Antibody substitutions against the molybdopterin synthase sulfur carrier subunit

A site that combines exposed hydrophobic side chains, arginines and a glycine-rich tail poses a mixed chemical problem: a binder has to cover nonpolar surface while accommodating charges and bare backbone. Here that site belonged to the molybdopterin synthase sulfur carrier subunit from Pseudomonadota, and the binder was an antibody Fv. All structures and binding outcomes below were computed predictions, with no experiments behind them.

Target sequence: MTSKVKILYFASLREAVGCAGEELDLPAGVGTVGALRSHLAARGEGWQALAAGRNVRAALNQKMAGADASLDAGDEVAFFPPVTGG

Starting antibody: VH: QVQLQESGPGLVKPSETLSLTCTVSGFLDDDDPYHWVRQAPGKGLEWLGVILGFTYRLYNTPFTSRLTISVDTSKNQFSLKLSSVTAADTAVYYCARATELEMDHWGQGTLVTVSS VL: EIVLTQSPDFQSVTPKEKVTITCRASQSVDDFLHWYQQKPDQSPKLLIKHATTLQSGIPSRFSGSGSGTDFTLTINSLEAEDAATYYCQQGDFLPLTFGQGTKLEIK

The two are predicted to dock like this:
């Protein structure tokens, strides 16, 4: 079992970062969805769409997740803008 | 102008699978969320679920074990299957597309009655 | 799950009156609160998005206000065609939820 997580990007976030997803070996100290989001945003350029204060939602293993949700090896994290119409 | 149209059988027997298709004019856009919403006769609106990027599915909690949303891009369609239906699943079923952050494109709705 | 409570459930009104419908969320949804109109045997139609923004093609007699937990849909000078059921819907948290609806009838 590795410390890898699978990351998916949807809609305008996929366009901003230029890919639909990636596998990532979790860096030390990146143990929550919020920490992962901050780590990715630090890459700069299109990843700034994930920056704190941007309107981004996350799901962990297909269940809505807040910033404090813990990450384990093999987890799948999806980032997307709000999914509602209207 | 995007148009959505639901299709499928209007009558389903209890314990069987309700199966509906939404046809989208033009093309399915993998940047857009595609939703299913239902409304029991005389009742309010109930969100069933959404598919993102043609593959990522999020379902309302009561439906997680019975609901499947899928996409056929070659036909510009997305579909709903609800297994093990009862009379409580009798409703008008709507498909909808959220093109920027709002569900501003709805199908006309189709009534599905669950009855022997 | 975020519960949206509308008030009133039903209102009978005279044409040209001002109508106010409220929607209260059980927790803050910021401005991710939307209003729909549904006429008999029709699909919902988006009226107001993000609490205050009028959807293209919707008459200016419709307006929305509020943020956080308390939201209002206002219809100035009601017309006969406005007889319908109105729903609020929050889009900040899954599952997406709708208010129970407010039915307007024209006297």
């Amino acid at each position: 079992m590795t410390s890898k997580v699978k990351i998916l990007y949807f809609a305008s976030l996929r366009e901003a970062v230029g890919c639909a997803g990636e596998e990532l070996d979790l860096p030390a100290g990146v143990g929550t969805v919020g920490a992962l989001r901050s780590h990715l945003a630090a890459r700069g350029e299109g990843w700034q769409a994930l920056a704190a204060g941007r309107n981004v939602r996350a799901a962990l293993n297909q269940k809505m997740a807040g910033a404090d949700a813990s990450l384990d090896a093999g987890d799948e994290v999806a980032f997307f803008p709000p999914v509602t119409g209207g | 102008q995007v148009q959505l149209q639901e299709s499928g059988p209007g009558l389903v027997k209890p314990s069987e699978t309700l199966s509906l298709t939404c046809t989208v004019s033009g093309f399915l856009d993998d940047d857009d969320p595609y939703h299913w919403v239902r409304q029991a006769p005389g009742k309010g609106l109930e969100w069933l679920g959404v598919i993102l990027g043609f593959t990522y599915r999020l379902y309302n909690t009561p439906f997680t074990s019975r609901l499947t949303i899928s996409v056929d891009t070659s036909k510009n369609q997305f579909s709903l299957k609800l297994s093990s239906v009862t009379a409580a699943d009798t409703a008008v079923y709507y498909c909808a597309r959220a093109t920027e952050l709002e569900m501003d494109h709805w199908g006309q709705g189709t009534l599905v009655t669950v009855s022997s | 799950e975020i519960v949206l409570t509308q008030s009133p459930d039903f209102q009978s009104v005279t044409p040209k009156e001002k109508v106010t419908i409220t929607c209260r969320a059980s927790q803050s949804v910021d401005d991710f609160l939307h209003w729909y109109q549904q006429k008999p045997d029709q699909s919902p139609k988006l009226l107001i998005k993000h609490a205050t923004t009028l959807q293209s093609g919707i008459p200016s007699r419709f307006s929305g206000s509020g943020s956080g937990t308390d939201f209002t849909l206002t219809i100035n000078s009601l017309e006969a065609e406005d007889a319908a059921t109105y729903y609020c819907q929050q889009g900040d948290f899954l599952p997406l939820t709708f208010g129970q609806g407010t039915k307007l009838e024209i006297k």

Antibody residues are marked HC (heavy chain) or LC (light chain), and unmarked residues are the target's. Numbering is sequential along each chain.

In the starting model, CDR-H2 lay against strand residues including F10 and F80. HC D30 and HC D31 formed salt bridges with R14, LC D92 formed one with R57, and both chains met the tail from V83 to G86. Each candidate was made from, and compared with, the parent sequence, meaning the best design at that point.

HC E102G, in CDR-H3, increased predicted affinity. Glutamate and glycine made the same main-chain hydrogen bond to the T84 backbone, so the acidic side chain was unnecessary for that contact. Removing it may have let the tail settle better, since HC A98 now packed against T84. This candidate became the parent sequence.

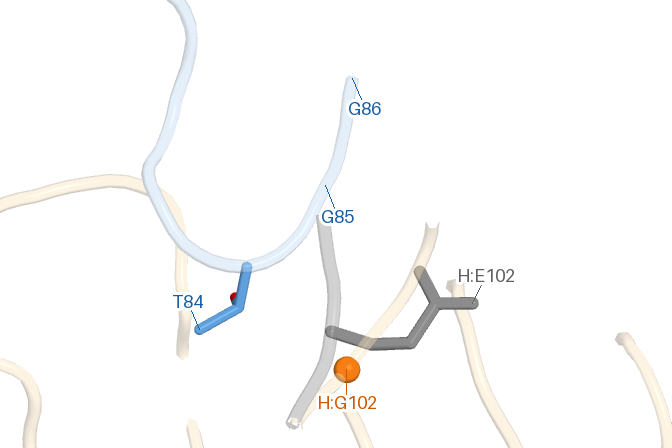
HC E102G beside target T84, G85 and G86, with the old side chain in gray, the new one in orange and target residues in blue. These views use one predicted model apiece and draw its polar contacts as dashes; some don't hold up in repeat predictions, and the text doesn't count them.

LC L94Y, in CDR-L3, decreased predicted affinity sharply. Leucine had rested against M64 and V83, whereas the tyrosine variant could not be placed reliably on the target. A larger, hydroxyl-bearing ring probably fitted poorly between these nonpolar side chains.

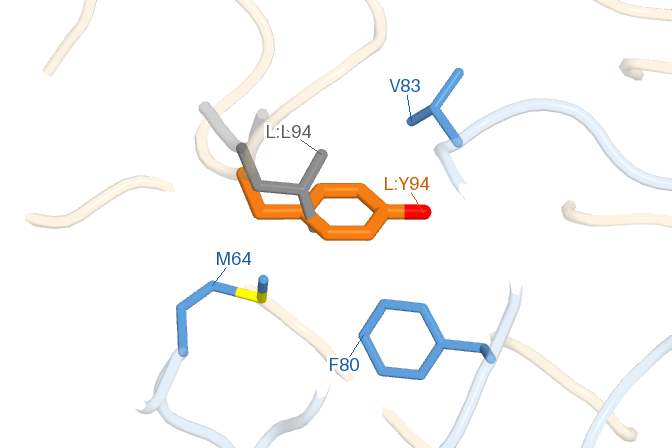
LC L94Y with target M64, F80 and V83.

With HC H35T + LC H34S, predicted affinity was about unchanged. The HC histidine had packed on V83 and the LC histidine had hydrogen-bonded to T84, and neither shorter replacement kept a consistent contact. HC L52 also lost V83, and HC G102 its bond to T84. New contacts may have compensated: HC E100 reached S12 and P81, and LC Q89 hydrogen-bonded to T84. The pair was not carried forward.

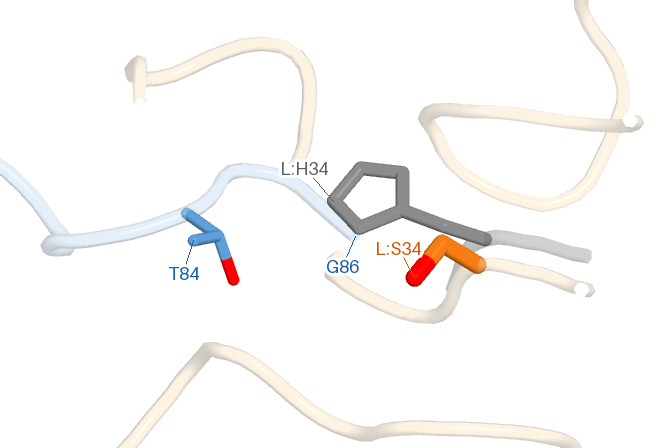
LC H34S with target T84 and G86.

HC G53M brought a large decrease in predicted affinity. This CDR-H2 glycine had only grazed F10, and methionine gave no dependable model of the complex. The loop may have needed glycine's backbone freedom, or lacked room for a long side chain.

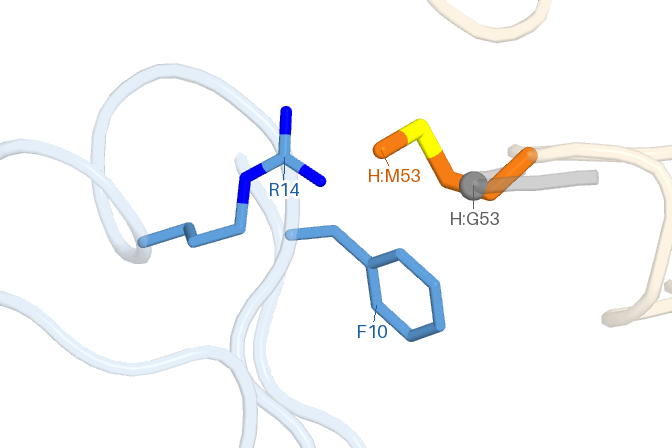
HC G53M with target F10 and R14.

Next door, HC L52Y decreased predicted affinity steeply. Leucine had nestled among F10, F80 and V83, linking the strand surface to the tail. With tyrosine the binding arrangement was uncertain, plausibly because a rigid ring with a polar tip did not suit that hydrophobic cluster.

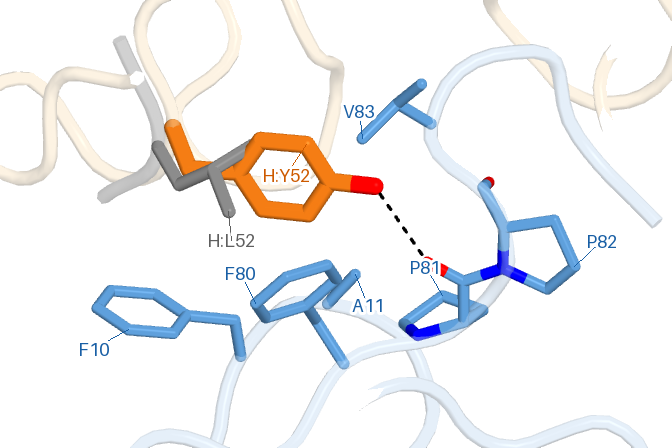
HC L52Y with target residues including F10, F80 and V83.

HC L52M lowered predicted affinity too, though less severely. Methionine kept F10 and F80 but missed V83. The packing of HC H35 on V83 and the bond from HC G102 to T84 also disappeared. Leucine's branched shape, beyond its hydrophobicity, seemed to help position the tail.

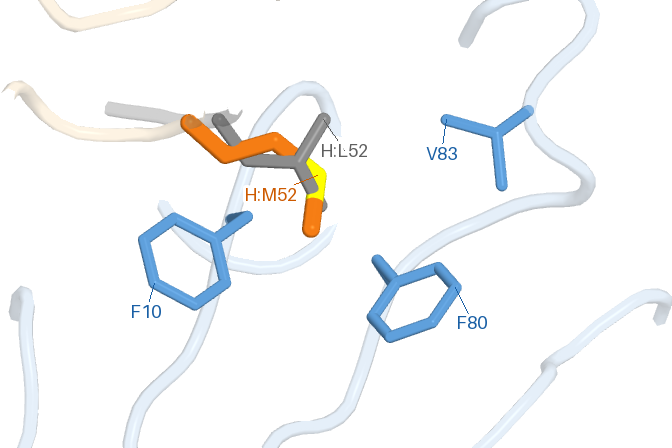
HC L52M with target F10, F80 and V83.

After HC L58S, predicted affinity fell a long way. This CDR-H2 leucine had packed against Q62 and F80, and no trustworthy pose emerged for serine. A short polar side chain presumably could not cover the aromatic surface as leucine had.

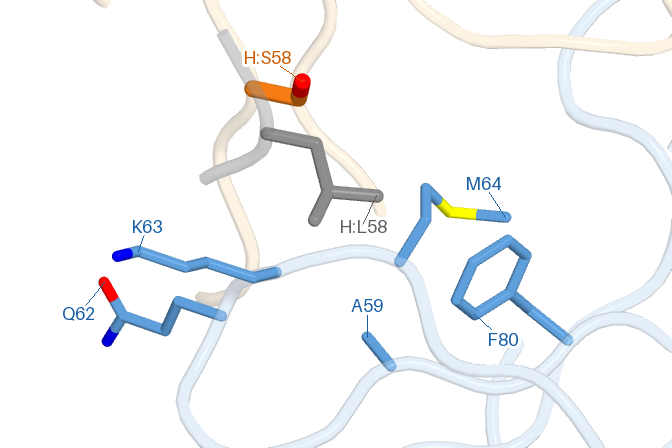
HC L58S with target residues including Q62, M64 and F80.

HC R57A + LC F93W produced a large increase in predicted affinity. In CDR-H2, the antibody's arginine had hardly reached Q62, while alanine hydrogen-bonded to it through its own backbone. In CDR-L3, phenylalanine had packed only on target R57, whereas the broader tryptophan also covered M64 and A65. LC H34 gained packing on T84 as well. Either substitution could have driven the gain, as neither was tried alone. Both entered the parent sequence.

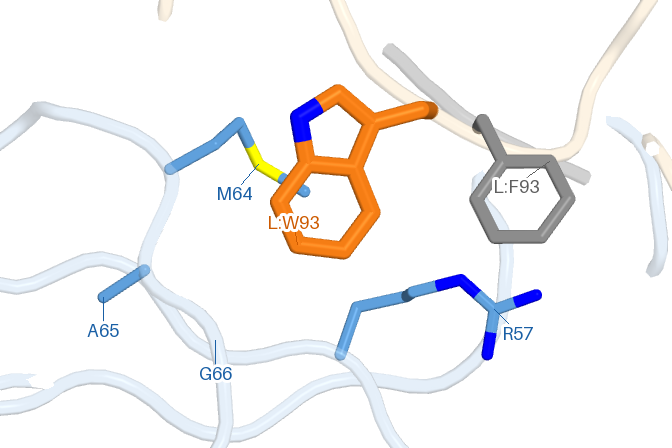
LC F93W with target R57, M64, A65 and G66.

HC G102S strongly decreased predicted affinity. The backbone bond to T84 survived and LC L94 picked up V83, but LC H34 lost a hydrogen bond to T84. Since glycine had also outperformed glutamate, this position apparently favored having no side chain, for reasons of space or backbone geometry.

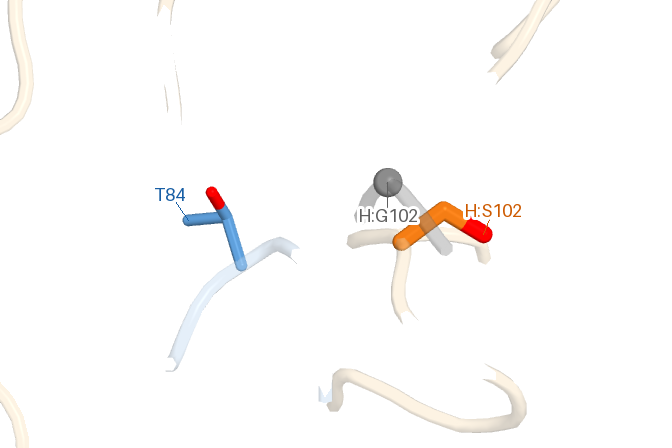
HC G102S with target T84.

Shortening an acidic side chain in CDR-H3, HC E100D increased predicted affinity. Glutamate had brushed T84, and aspartate brushed both T84 and G85. LC F32 gained packing on G86, while LC H34 and LC L96 stopped packing on T84. These mixed changes did not clearly explain the improvement. The substitution joined the parent sequence.

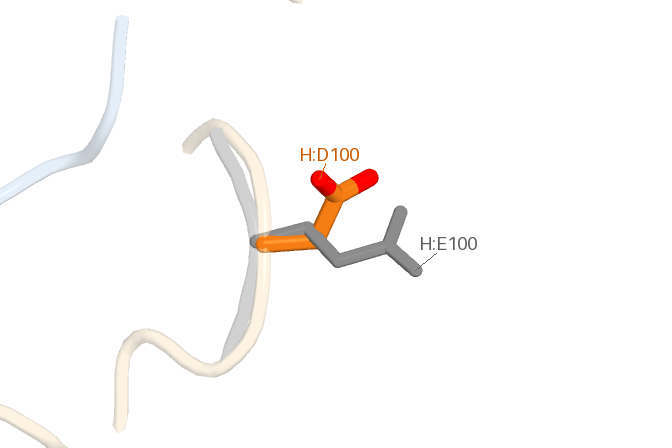
HC E100D, with no target residue near enough to be drawn.

HC D31N + LC F32D left predicted affinity essentially level. In CDR-H1, aspartate had packed on A11 and paired with R14, but sat near the like-charged E15. Asparagine instead hydrogen-bonded to R14 and E15. In CDR-L1, phenylalanine's packing on N55, P82 and G86 gave way to a salt bridge with target R57. Gains and losses may have balanced, and the parent sequence stayed as it was.

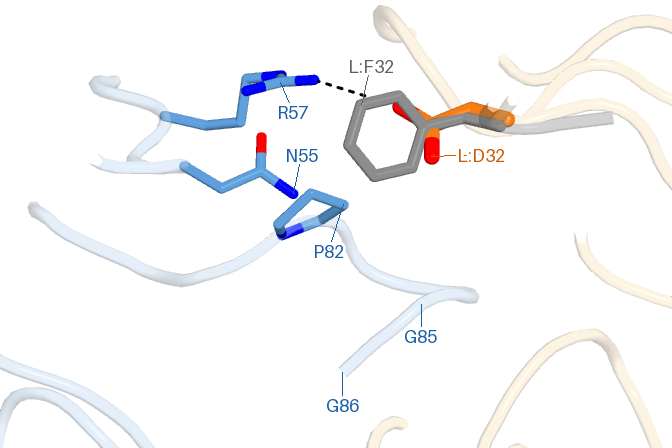
LC F32D with target residues including N55, R57, P82 and G86.

For HC V50F + LC L94Y, predicted affinity decreased greatly. Valine had packed on V83, but phenylalanine met T84 instead. Tyrosine kept leucine's contact with M64, added target R57 and F80, and hydrogen-bonded to the T84 backbone. The pose shifted, however: HC P33 moved from V83 to T84, HC D30 lost its backbone bond to R14, and HC D31 left A11. The added bulk probably pushed the tail out of register, at a cost the new contacts could not repay.

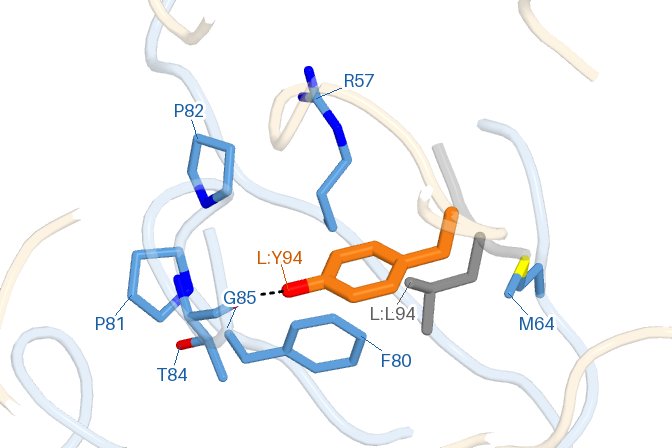
LC L94Y with target residues including R57, M64, F80 and T84.

LC D92L caused a steep drop in predicted affinity. Leucine retained the backbone hydrogen bond to target R57 but could not replace the salt bridge. LC L94 gained F80, yet LC W93 lost M64, and the bonds from HC A57 to Q62 and from LC H34 to the T84 backbone vanished. The charge pair likely helped anchor the surrounding interface.

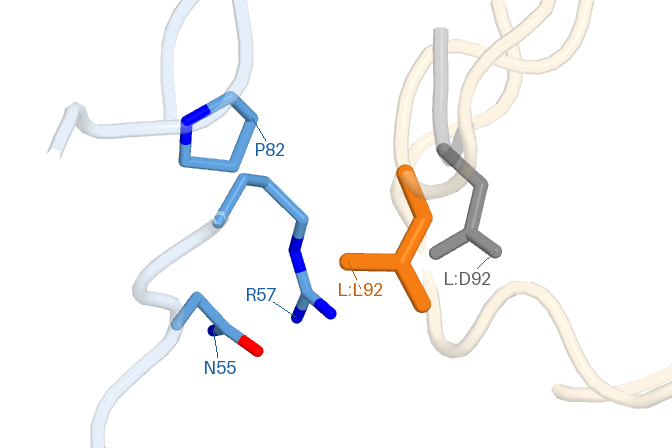
LC D92L with target N55, R57 and P82.

HC Y56V + HC G102Y decreased predicted affinity by a wide margin. The CDR-H2 tyrosine had spread across L8, F10, A59, Q62 and A78, and the glycine had bonded to the T84 backbone. The variant had no reliable pose. Lost coverage of the strands and crowding at the tail were both plausible causes, which this candidate could not separate.

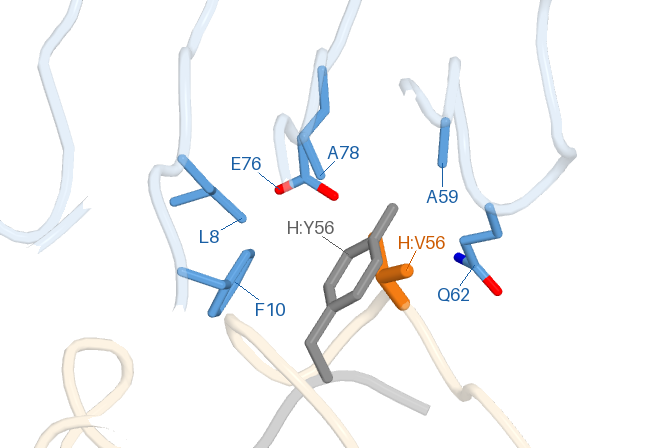
HC Y56V with target residues including L8, F10, A59, Q62 and A78.

On its own, HC D31N made no appreciable difference to predicted affinity. Hydrogen bonds to R14 and E15 again replaced the salt bridge and A11 packing, and LC H34 lost its bond to the T84 backbone. Relief of repulsion from E15 may have offset those losses. The result suggested that LC F32D had also been roughly neutral. The parent sequence kept its aspartate.

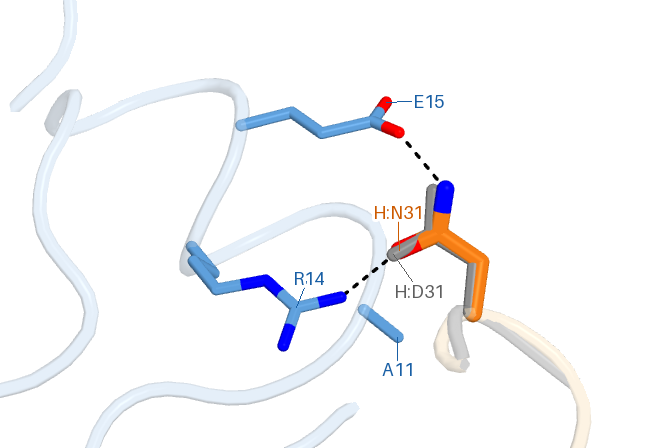
HC D31N with target A11, R14 and E15.

With HC L52F, predicted affinity decreased sharply. Phenylalanine touched F10, F80 and V83 just as leucine had, but HC A57 lost its bond to Q62, and LC H34 its bond to the T84 backbone. Taken with the tyrosine and methionine results, this pointed to a pocket that selected for shape, where a ring could reach the same partners while disturbing contacts elsewhere.

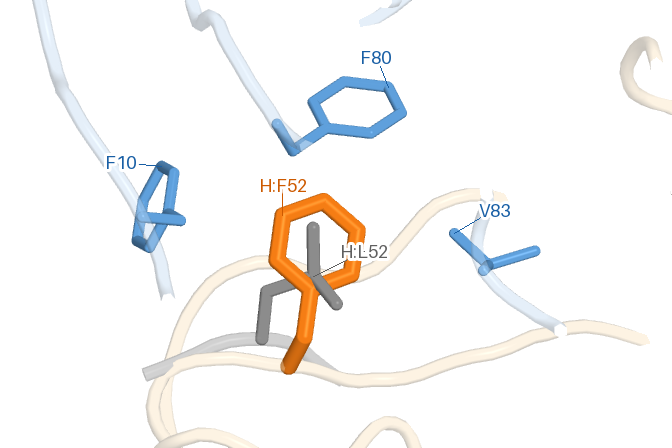
HC L52F with target F10, F80 and V83.

The best design overall carried HC R57A + HC E100D + HC E102G + LC F93W. Its predicted affinity was far above that of the start, and its interface was modelled with confidence.

Final antibody: VH: QVQLQESGPGLVKPSETLSLTCTVSGFLDDDDPYHWVRQAPGKGLEWLGVILGFTYALYNTPFTSRLTISVDTSKNQFSLKLSSVTAADTAVYYCARATDLGMDHWGQGTLVTVSS VL: EIVLTQSPDFQSVTPKEKVTITCRASQSVDDFLHWYQQKPDQSPKLLIKHATTLQSGIPSRFSGSGSGTDFTLTINSLEAEDAATYYCQQGDWLPLTFGQGTKLEIK

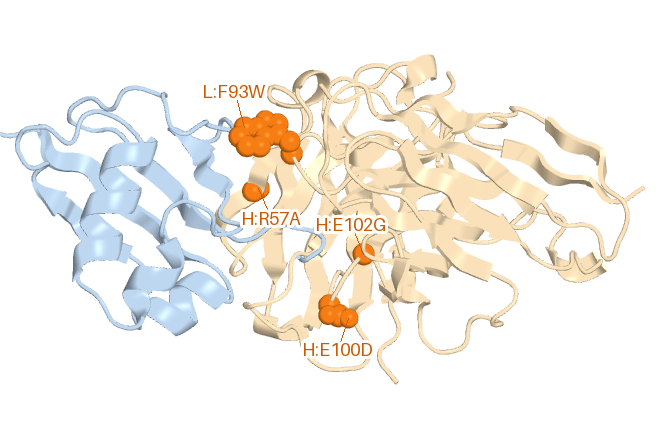
The whole final complex, with the target in pale blue, the antibody in pale orange and side chains that differ from the start as orange spheres.

Overall, the predictions favored closely fitted nonpolar cover for F10, F80 and V83, supplied by HC L52 and HC L58 alongside aromatic HC Y56 and compact HC V50, with LC L94 against M64. At target R57 they favored an acidic partner, LC D92. Tryptophan at LC 93 and alanine at HC 57 were favored as a pair. Beside the tail, they preferred glycine at HC 102, bonding backbone to backbone with T84, and aspartate over glutamate at HC 100.

HC 31 tolerated a neutral amide, and LC 32 and the histidines at HC 35 and LC 34 tolerated change in the combinations tried. The predictions argued against replacing HC L52 with methionine or an aromatic ring, putting tyrosine at LC 94, adding side chains at HC G53 or HC G102, shrinking HC L58 to a polar residue, or removing the charge of LC D92.